# Nanobody design against a DUF5615 family PIN-like protein

The starting design was a 120-residue nanobody (VHH), modelled with its CDR2 running alongside a strand of the target, a DUF5615 family PIN-like protein from Bacteroidota. All structures and binding outcomes here are computer predictions, not measurements.

Target sequence: MKILFDQNISFRLVNRVKDIFPLAHQVREVGIENFSDREIWLYAQKENYIIVTFDSDFYDFSVIWGQPPKIILIKSFNQTSDNIEGLLRKHLKTIHAFSEDEELACLEIIDRASKK

Starting nanobody: QVQLQESGGGLVQAGGSLRLSCAASGSVFRFYNMGWYRQAPGKEREQVAGITSDGVIVYADSVKGRFTISRDNDTVYLQMNSLKPEDTAVYYCAAAHEDNASFGRDMEYWGQGTQVTVSS

Structure prediction before any mutation:
């Protein structure tokens, strides 16, 4: 599966997860950091990426325009690279099943450890 | 031995809201993935939402932004807002052990279903 990480997700994190997501890129790596959110959406659709983001705007676009692309929204108050890497590794099996499902469009990772 | 019982279905006007509940008994459900499915007349059963034992939520295109799944220990809920006539179906609760299935049609345990009818 091809993962496109939003600009707000560190490219150092992207490099650290290449063992589980070898086709992952961050928007700066594909040269679209100056695109609007809608343009990033269309790029992901055309290039068959799943968007991983903290930003509910991409989730809102999924509500309005549907898939493709699929959206993974991470809901956490702890957005450190170590924590986000841990969440992605913890849920890897579910993310993989989601990526192969034909009907499911949105996946939310809710970090319960950040709920205080 | 696992039993699932849906409640909260009914008749509602388009634009209205309903809240479905599914009570589970017979097992320790903190290790179970749970979901809501629906089947309209003449259509195949489809998953509308799912929630895993470890905090992942999924939604189908047709309901995202309108439906919200949640759970506490042995109960799963589906809040359905902005209902459309196309949401008319029998709604089923389903569960599977986290080792066996996350979502999809191969869930292990199914409720009897609750009718939701949305009038135009």
């Amino acid at each position: 599966m091809k993962i496109l990480f939003d600009q707000n997700i560190s490219f150092r994190l992207v490099n650290r997860v290449k063992d589980i997501f070898p086709l992952a890129h961050q928007v700066r790596e594909v040269g679209i950091e100056n695109f609007s959110d809608r343009e990033i959406w269309l790029y992901a659709q055309k290039e068959n990426y799943i968007i991983v983001t903290f930003d509910s705007d991409f989730y809102d676009f999924s509500v309005i325009w549907g898939q493709p692309p699929k959206i993974i929204l991470i809901k956490s108050f702890n957005q450190t690279s170590d924590n986000i890497e841990g969440l992605l590794r913890k849920h890897l099996k579910t993310i993989h099943a989601f990526s192969e499902d034909e009907e499911l469009a949105c996946l939310e990772i809710i970090d319960r450890a950040s709920k205080k | 031995q696992v039993q699932l019982q849906e409640s909260g279905g009914g008749l509602v006007q388009a634009g209205g809201s309903l809240r479905l509940s599914c009570a589970a008994s017979g097992s320790v459900f903190r290790f179970y993935n749970m979901g809501w499915y629906r089947q309209a007349p003449g259509k195949e059963r489809e998953q509308v939402a799912g929630i895993t034992s470890d905090g992942v939520i999924v939604y189908a295109d047709s309901v995202k932004g309108r439906f919200t799944i949640s759970r506490d220990n042995d109960t799963v809920y589906l809040q359905m807002n902005s209902l459309k006539p196309e949401d008319t179906a029998v709604y089923y609760c389903a569960a599977a052990h986290e080792d066996n299935a996350s979502f999809g049609r191969d869930m292990e345990y199914w409720g009897q279903g609750t009718q939701v009818t949305v009038s135009s």

Residues are numbered sequentially along each chain, not by an antibody scheme. In CDR2, Gly55, Ile57 and Tyr59 formed backbone hydrogen bonds with target Ile110, Glu108, and Ala105 and Cys106, respectively. Binder Asp54, Val56 and Val58 lay against a surface running from target Lys90, His91 and Thr94 to Leu104 and Leu107. From CDR3, Phe103 rested on target Ala97, Phe98 and Leu104. Framework residues Asp61 and Lys64 reached the target around Ser62 to Gln67.

Each round was compared with the parent, the best design up to that point.

## 1. G55R/I57G

With G55R/I57G in CDR2, predicted binding was reduced. Binder position 55 lost its backbone hydrogen bond to target Ile110, and the new arginine sat near target Arg112, where like charges may have repelled. Gly57 kept the backbone bond to target Glu108 but had no side chain to cover Ile110. Either change could have been responsible.

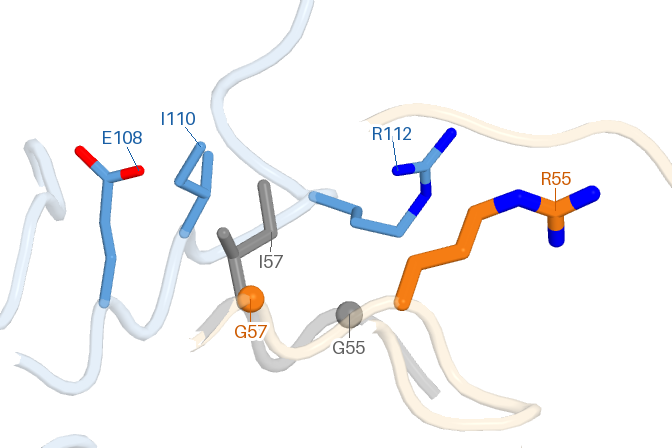
G55R/I57G near target Glu108, Ile110 and Arg112, with old side chains in gray, new ones in orange and target residues in blue. In every panel, a dashed line is a polar contact in that particular model; only those that persist from model to model count as bonds in the text.

## 2. V56I/I57K

V56I/I57K, also in CDR2, gave a poorer predicted binder. Ile56 kept valine's contacts with target His91, Thr94 and Leu107 and added Ile109, while Lys57 preserved those with Glu108 and Ile110. Binder Asp54 gained a hydrogen bond to target His91, but Gly55 lost its bond to Ile110. These small differences offered no clear explanation.

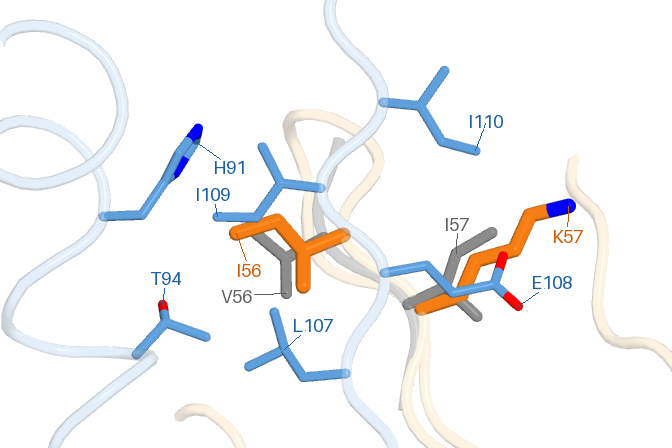
V56I/I57K beside target His91, Thr94 and Leu107 to Ile110.

## 3. Y59K/D99P

Y59K/D99P, spanning CDR2 and CDR3, was strongly disfavored by the calculation. Lys59 retained the backbone pairing and added a hydrogen bond to the target's own Tyr59 and a salt bridge to its Glu108. Binder position 99 only grazed target Lys93, before and after. The contacts did not explain the loss, though proline may have restricted CDR3's shape.

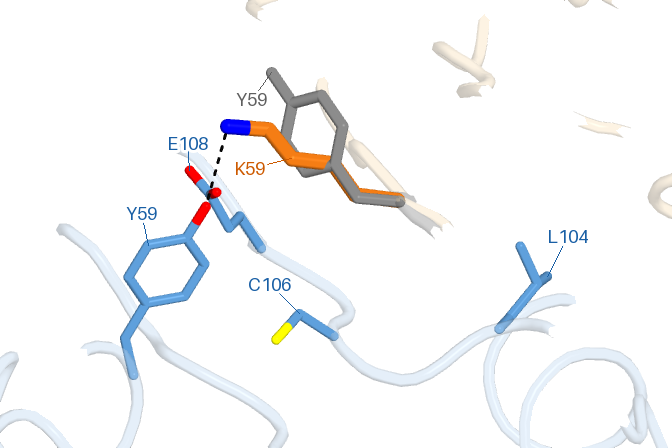
Y59K with target Tyr59, Leu104, Cys106 and Glu108.

## 4. Y59F/F103P

Y59F/F103P greatly reduced predicted binding, and the nanobody could no longer be placed reliably. The CDR2 change removed only a hydroxyl. The CDR3 change took away the ring that had covered target Ala97, Phe98 and Leu104 and constrained the backbone, making it the likelier cause.

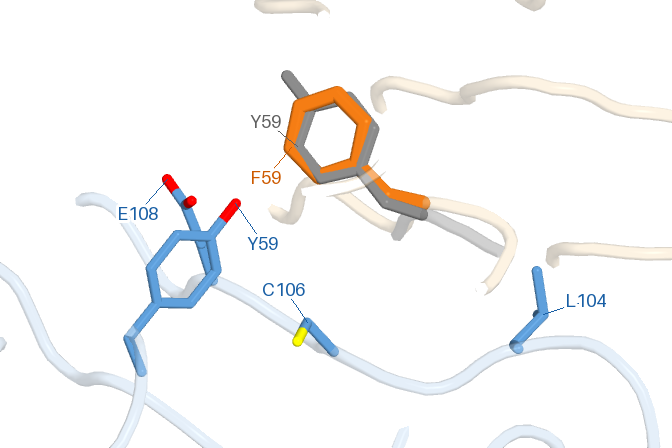
Y59F with target Tyr59, Leu104, Cys106 and Glu108.

## 5. V56I/F103D

V56I/F103D was computed to be highly unfavorable, again leaving the binding position uncertain. The larger CDR2 side chain had been compatible with a defined complex in round 2. Suspicion therefore fell on Asp103 in CDR3, a short, charged residue ill suited to the nonpolar patch around target Phe98.

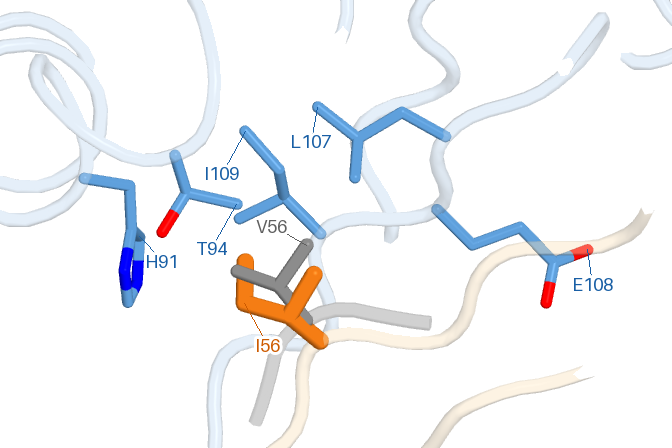
V56I among target His91, Thr94, Leu107, Glu108 and Ile109.

## 6. Y59F/F103W

Y59F/F103W made a much poorer predicted binder. Phe59 kept the CDR2 backbone bonds, and Trp103 covered the same target patch as phenylalanine, plus Thr94. Across the interface, binder Asp61 lost its hold on target Gln67. The larger ring may have shifted the nanobody, although the missing hydroxyl could also have mattered.

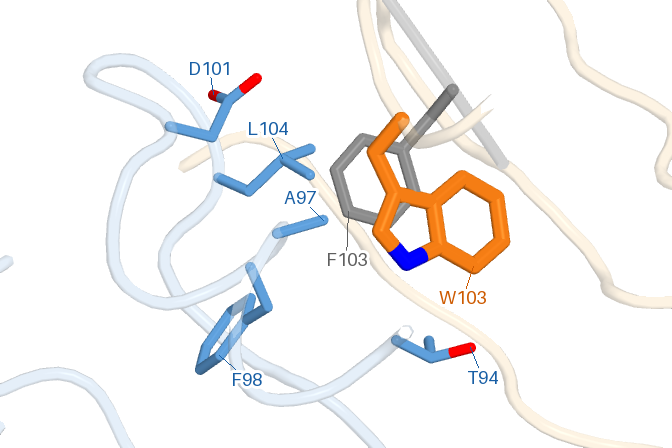
F103W with target Thr94, Ala97, Phe98, Asp101 and Leu104.

## 7. G55K/Y59H

Predicted binding was sharply reduced by G55K/Y59H in CDR2. Lys55 merely brushed target Glu108 and Ile110, and His59 only skimmed target Tyr59 and Leu104. Both positions lost their backbone hydrogen bonds, and binder Val56 lost contact with target Thr94, suggesting that the paired strands had loosened. The starting design remained the parent.

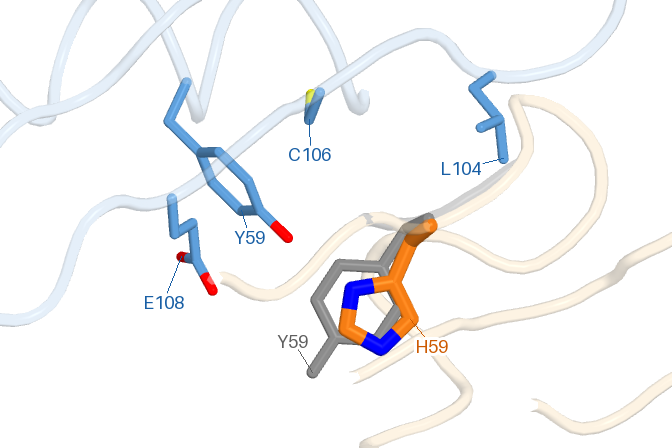
Y59H with target Tyr59, Leu104, Cys106 and Glu108.

## 8. D54E/V58A

With D54E/V58A in CDR2, predicted binding was improved. Aspartate had lain against target Lys90 and His91, whereas the longer Glu54 hydrogen-bonded to His91. Ala58 still touched target Leu104 but gave up Leu107, which binder Phe103 now reached, perhaps because the smaller neighbor left room.

Binder Gln47 and Glu98 gained hydrogen bonds, involving backbone atoms, with target Glu103 and Lys93, respectively. Contacts with target Ile110 and packing against Gln67 were lost, so these appeared dispensable. Both changes were carried forward in the new parent.

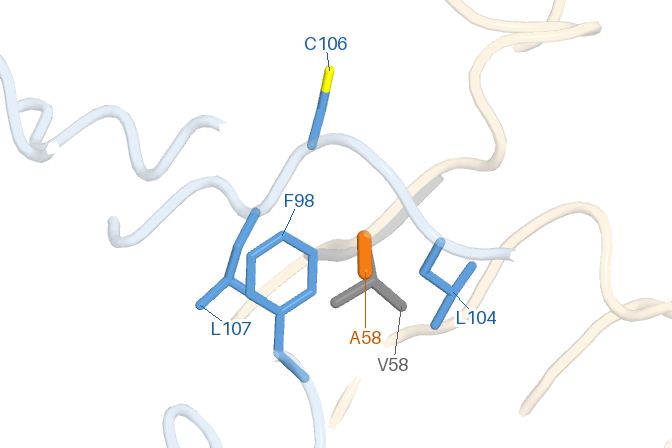
V58A with target Phe98, Leu104, Cys106 and Leu107.

## 9. Y59H/F103L

The calculation strongly disfavored Y59H/F103L. His59 kept the CDR2 backbone pairing this time. In CDR3, Leu103 touched target Thr94 and Leu104 but fell short of Ala97, Phe98 and Leu107, suggesting that a smaller hydrophobic residue could not fill the site. Binder Glu54 and Glu98 also lost their new hydrogen bonds.

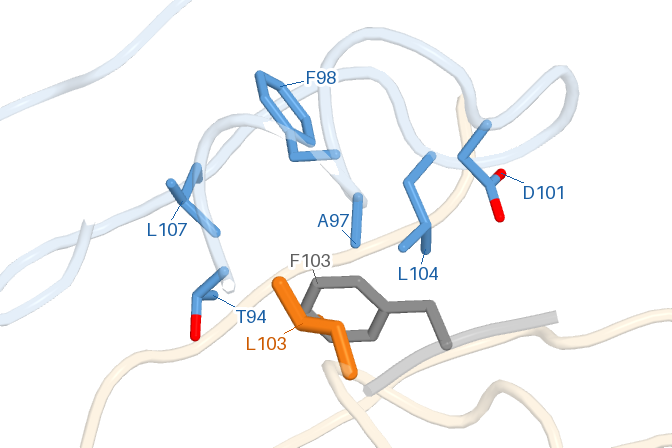
F103L with target Thr94, Ala97, Phe98, Asp101, Leu104 and Leu107.

## 10. Y59R/N100G

Y59R/N100G gave a better predicted binder. In CDR2, Arg59 kept the backbone bonds, lay against and hydrogen-bonded to target Tyr59, and formed a salt bridge with target Glu108. In CDR3, Gly100 made a backbone hydrogen bond with target Lys93, which asparagine had hardly reached. Binder Ser102 also gained a hydrogen bond to target Thr94.

Arginine's flat, charged tip suits a site offering both a ring and a carboxylate. Yet lysine had made similar polar contacts in the unfavorable round 3, so the salt bridge was no guarantee, and glycine's flexibility may have contributed. This design became the parent.

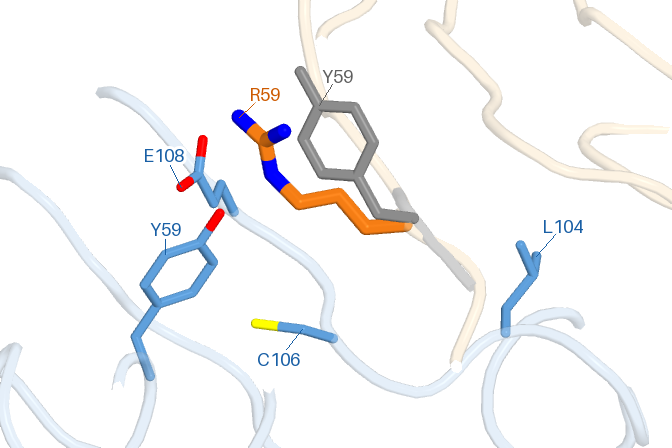
Y59R with target Tyr59, Leu104, Cys106 and Glu108.

## 11. I57T/E98Q

I57T/E98Q was computed to be unfavorable. Thr57 kept the CDR2 backbone bond to target Glu108, but Gln98 in CDR3 lost the hydrogen bond with target Lys93, along with a charge complementary to it. Binder Arg59 exchanged its Glu108 salt bridge for contacts with target Ser62 and Cys106. Weaker electrostatic attraction was a plausible cause.

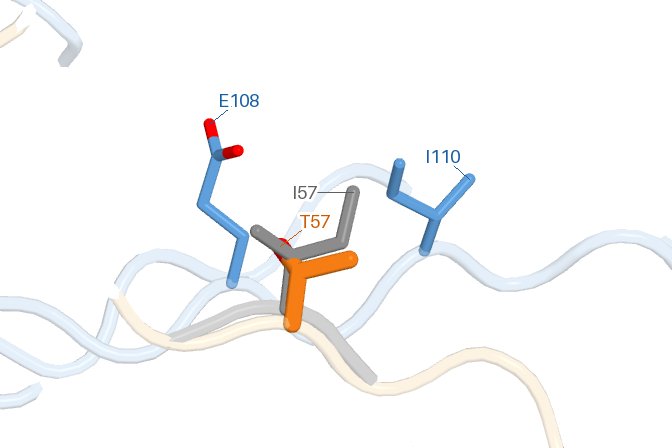
I57T beside target Glu108 and Ile110.

## 12. T52S/R59Q

T52S/R59Q in CDR2 greatly reduced predicted binding, and no dependable arrangement of the complex emerged. Binder Thr52 had been only marginally in contact with target Thr94. Replacing Arg59 with shorter, neutral glutamine seemed the larger disruption, since it could not form the salt bridge to target Glu108.

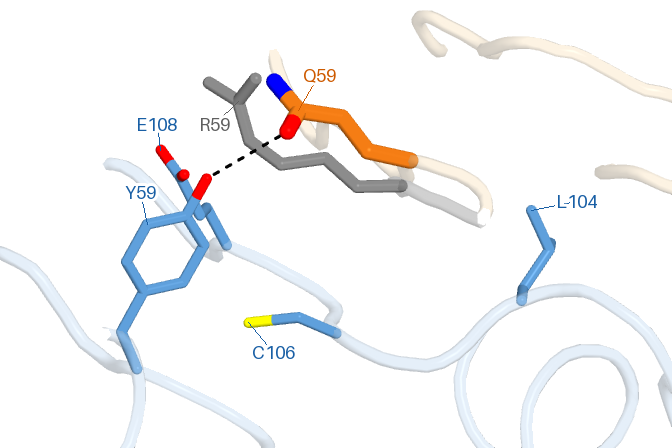
R59Q with target Tyr59, Leu104, Cys106 and Glu108.

## 13. G100L/F103E

G100L/F103E in CDR3 was heavily disfavored by the calculation, which could not settle on a binding mode. Leucine may have hindered the backbone shape that let Gly100 bond with target Lys93. Glutamate, like aspartate earlier, brought a charge to the position that had filled the target's hydrophobic patch.

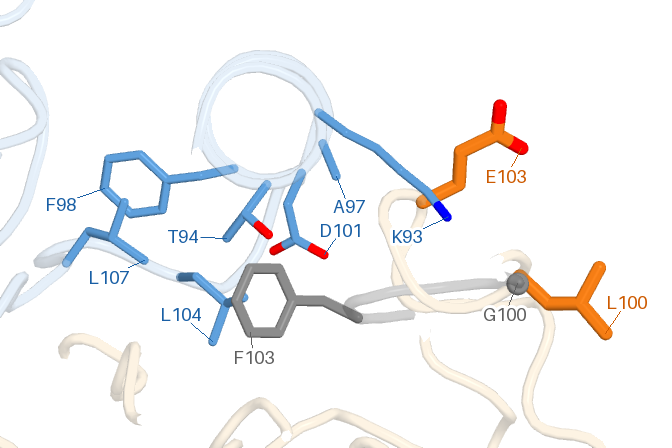
G100L/F103E laid onto the parent's pose, with target Lys93, Thr94, Ala97, Phe98, Leu104 and Leu107.

## 14. I57V/G104A

I57V/G104A produced a far poorer predicted binder. Val57 preserved the CDR2 backbone bond to target Glu108. In CDR3, Gly104 had just grazed target Asp101, and alanine made no consistent contact. So small a difference did not account for the result, though glycine may have allowed a loop shape that positioned binder Phe103.

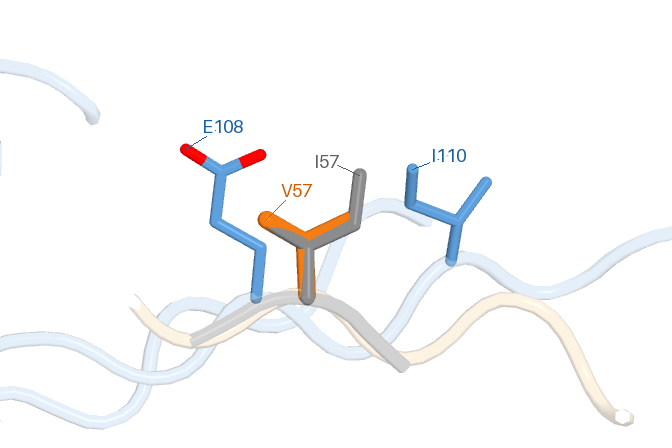
I57V beside target Glu108 and Ile110.

## 15. S102D/F103Q

S102D/F103Q in CDR3 was computed to be very unfavorable, with the nanobody's placement unresolved. Aspartate put a charge where serine had touched and hydrogen-bonded to target Thr94. Glutamine replaced the neighboring aromatic ring with a polar amide, probably a poor match for the target's hydrophobic patch even without a charge.

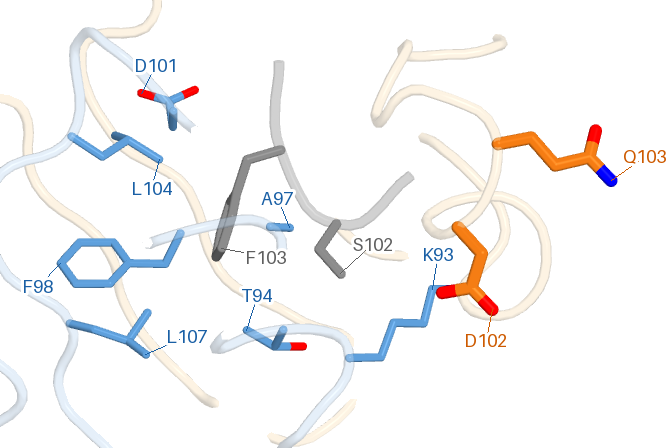
S102D/F103Q laid onto the parent's pose, with target Lys93, Thr94, Ala97, Phe98, Leu104 and Leu107.

## 16. T52Q/R59L

With T52Q/R59L in CDR2, predicted binding was substantially reduced. Gln52 made fuller contact with target Thr94, but binder Ser102 lost its hydrogen bond to that residue. Leu59 kept only the backbone pairing, giving up arginine's interactions with target Tyr59 and Glu108. Those losses probably outweighed the added packing.

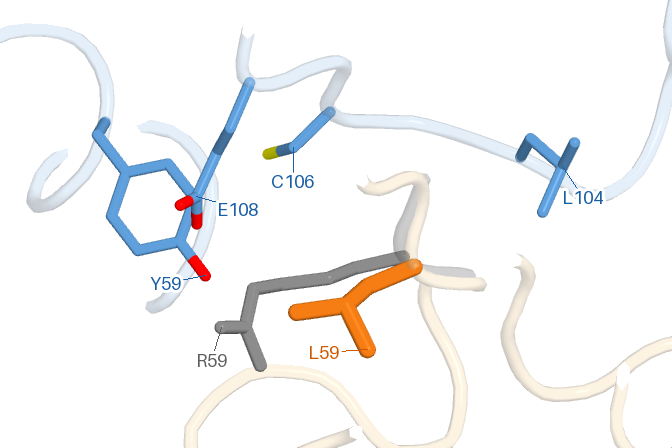
R59L with target Tyr59, Leu104, Cys106 and Glu108.

## 17. S102P/R105H

S102P/R105H in CDR3 was favored by the calculation. Pro102 gave up serine's hydrogen bond but nestled against target Thr94 and Ala97, and its ring may have steadied the loop. His105 replaced a salt bridge to target Glu103 with a hydrogen bond. Framework Gln47 gained hydrogen bonds to target Asp101 and Glu103 and settled against the latter. Both changes were kept, and their separate effects were unknown.

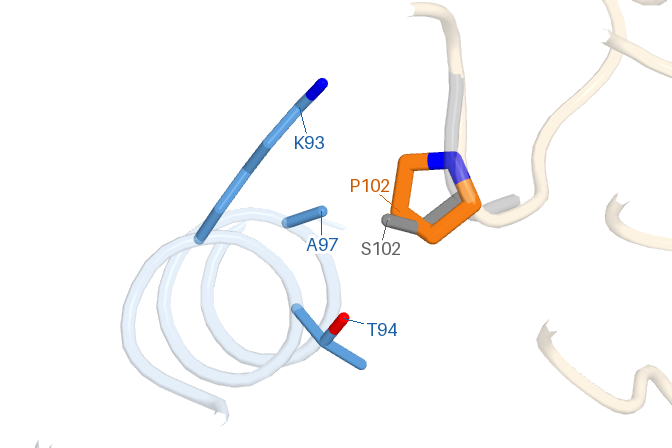
S102P with target Lys93, Thr94 and Ala97.

## The final design

The best design came from round 17 and carried D54E/V58A/Y59R/N100G/S102P/R105H. It was a far better predicted binder than the start, with a confidently modelled interface.

Final nanobody: QVQLQESGGGLVQAGGSLRLSCAASGSVFRFYNMGWYRQAPGKEREQVAGITSEGVIARADSVKGRFTISRDNDTVYLQMNSLKPEDTAVYYCAAAHEDGAPFGHDMEYWGQGTQVTVSS

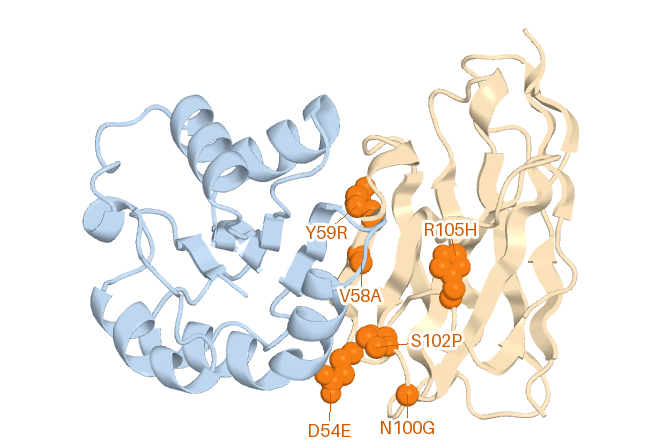
The final complex, with the target in pale blue, the nanobody in pale orange and side chains that differ from the start as orange spheres.

## What the target wants

Changes always came in pairs, so individual preferences are inferences. The predictions favored a CDR2 whose backbone paired with target Ala105, Cys106 and Glu108 through binder positions 57 and 59. Arg59 suited the site between target Tyr59 and Glu108. Around it, they favored Glu54 against target His91, Val56 against His91, Thr94 and Leu107, and a small Ala58 beside Leu104. Every design that replaced binder Ile57 or made Gly55 basic fared worse, even when the backbone bond at 57 survived.

The other anchor was binder Phe103, in the patch formed by target Thr94, Ala97, Phe98, Leu104 and Leu107. Designs with a smaller, larger, polar or charged residue there were all strongly disfavored. Nearby, the predictions favored a flexible Gly100 at target Lys93, a compact Pro102 against Thr94 and Ala97, and hydrogen-bonding side chains, Gln47 and His105, at the acidic loop around target Glu103.

They also argued for keeping binder Glu98 and Gly104, and against proline at 99 or a neutral replacement for Arg59. Added contacts did not ensure better predicted binding. The most favored design kept the strand pairing and the phenylalanine site intact while adjusting the residues around them.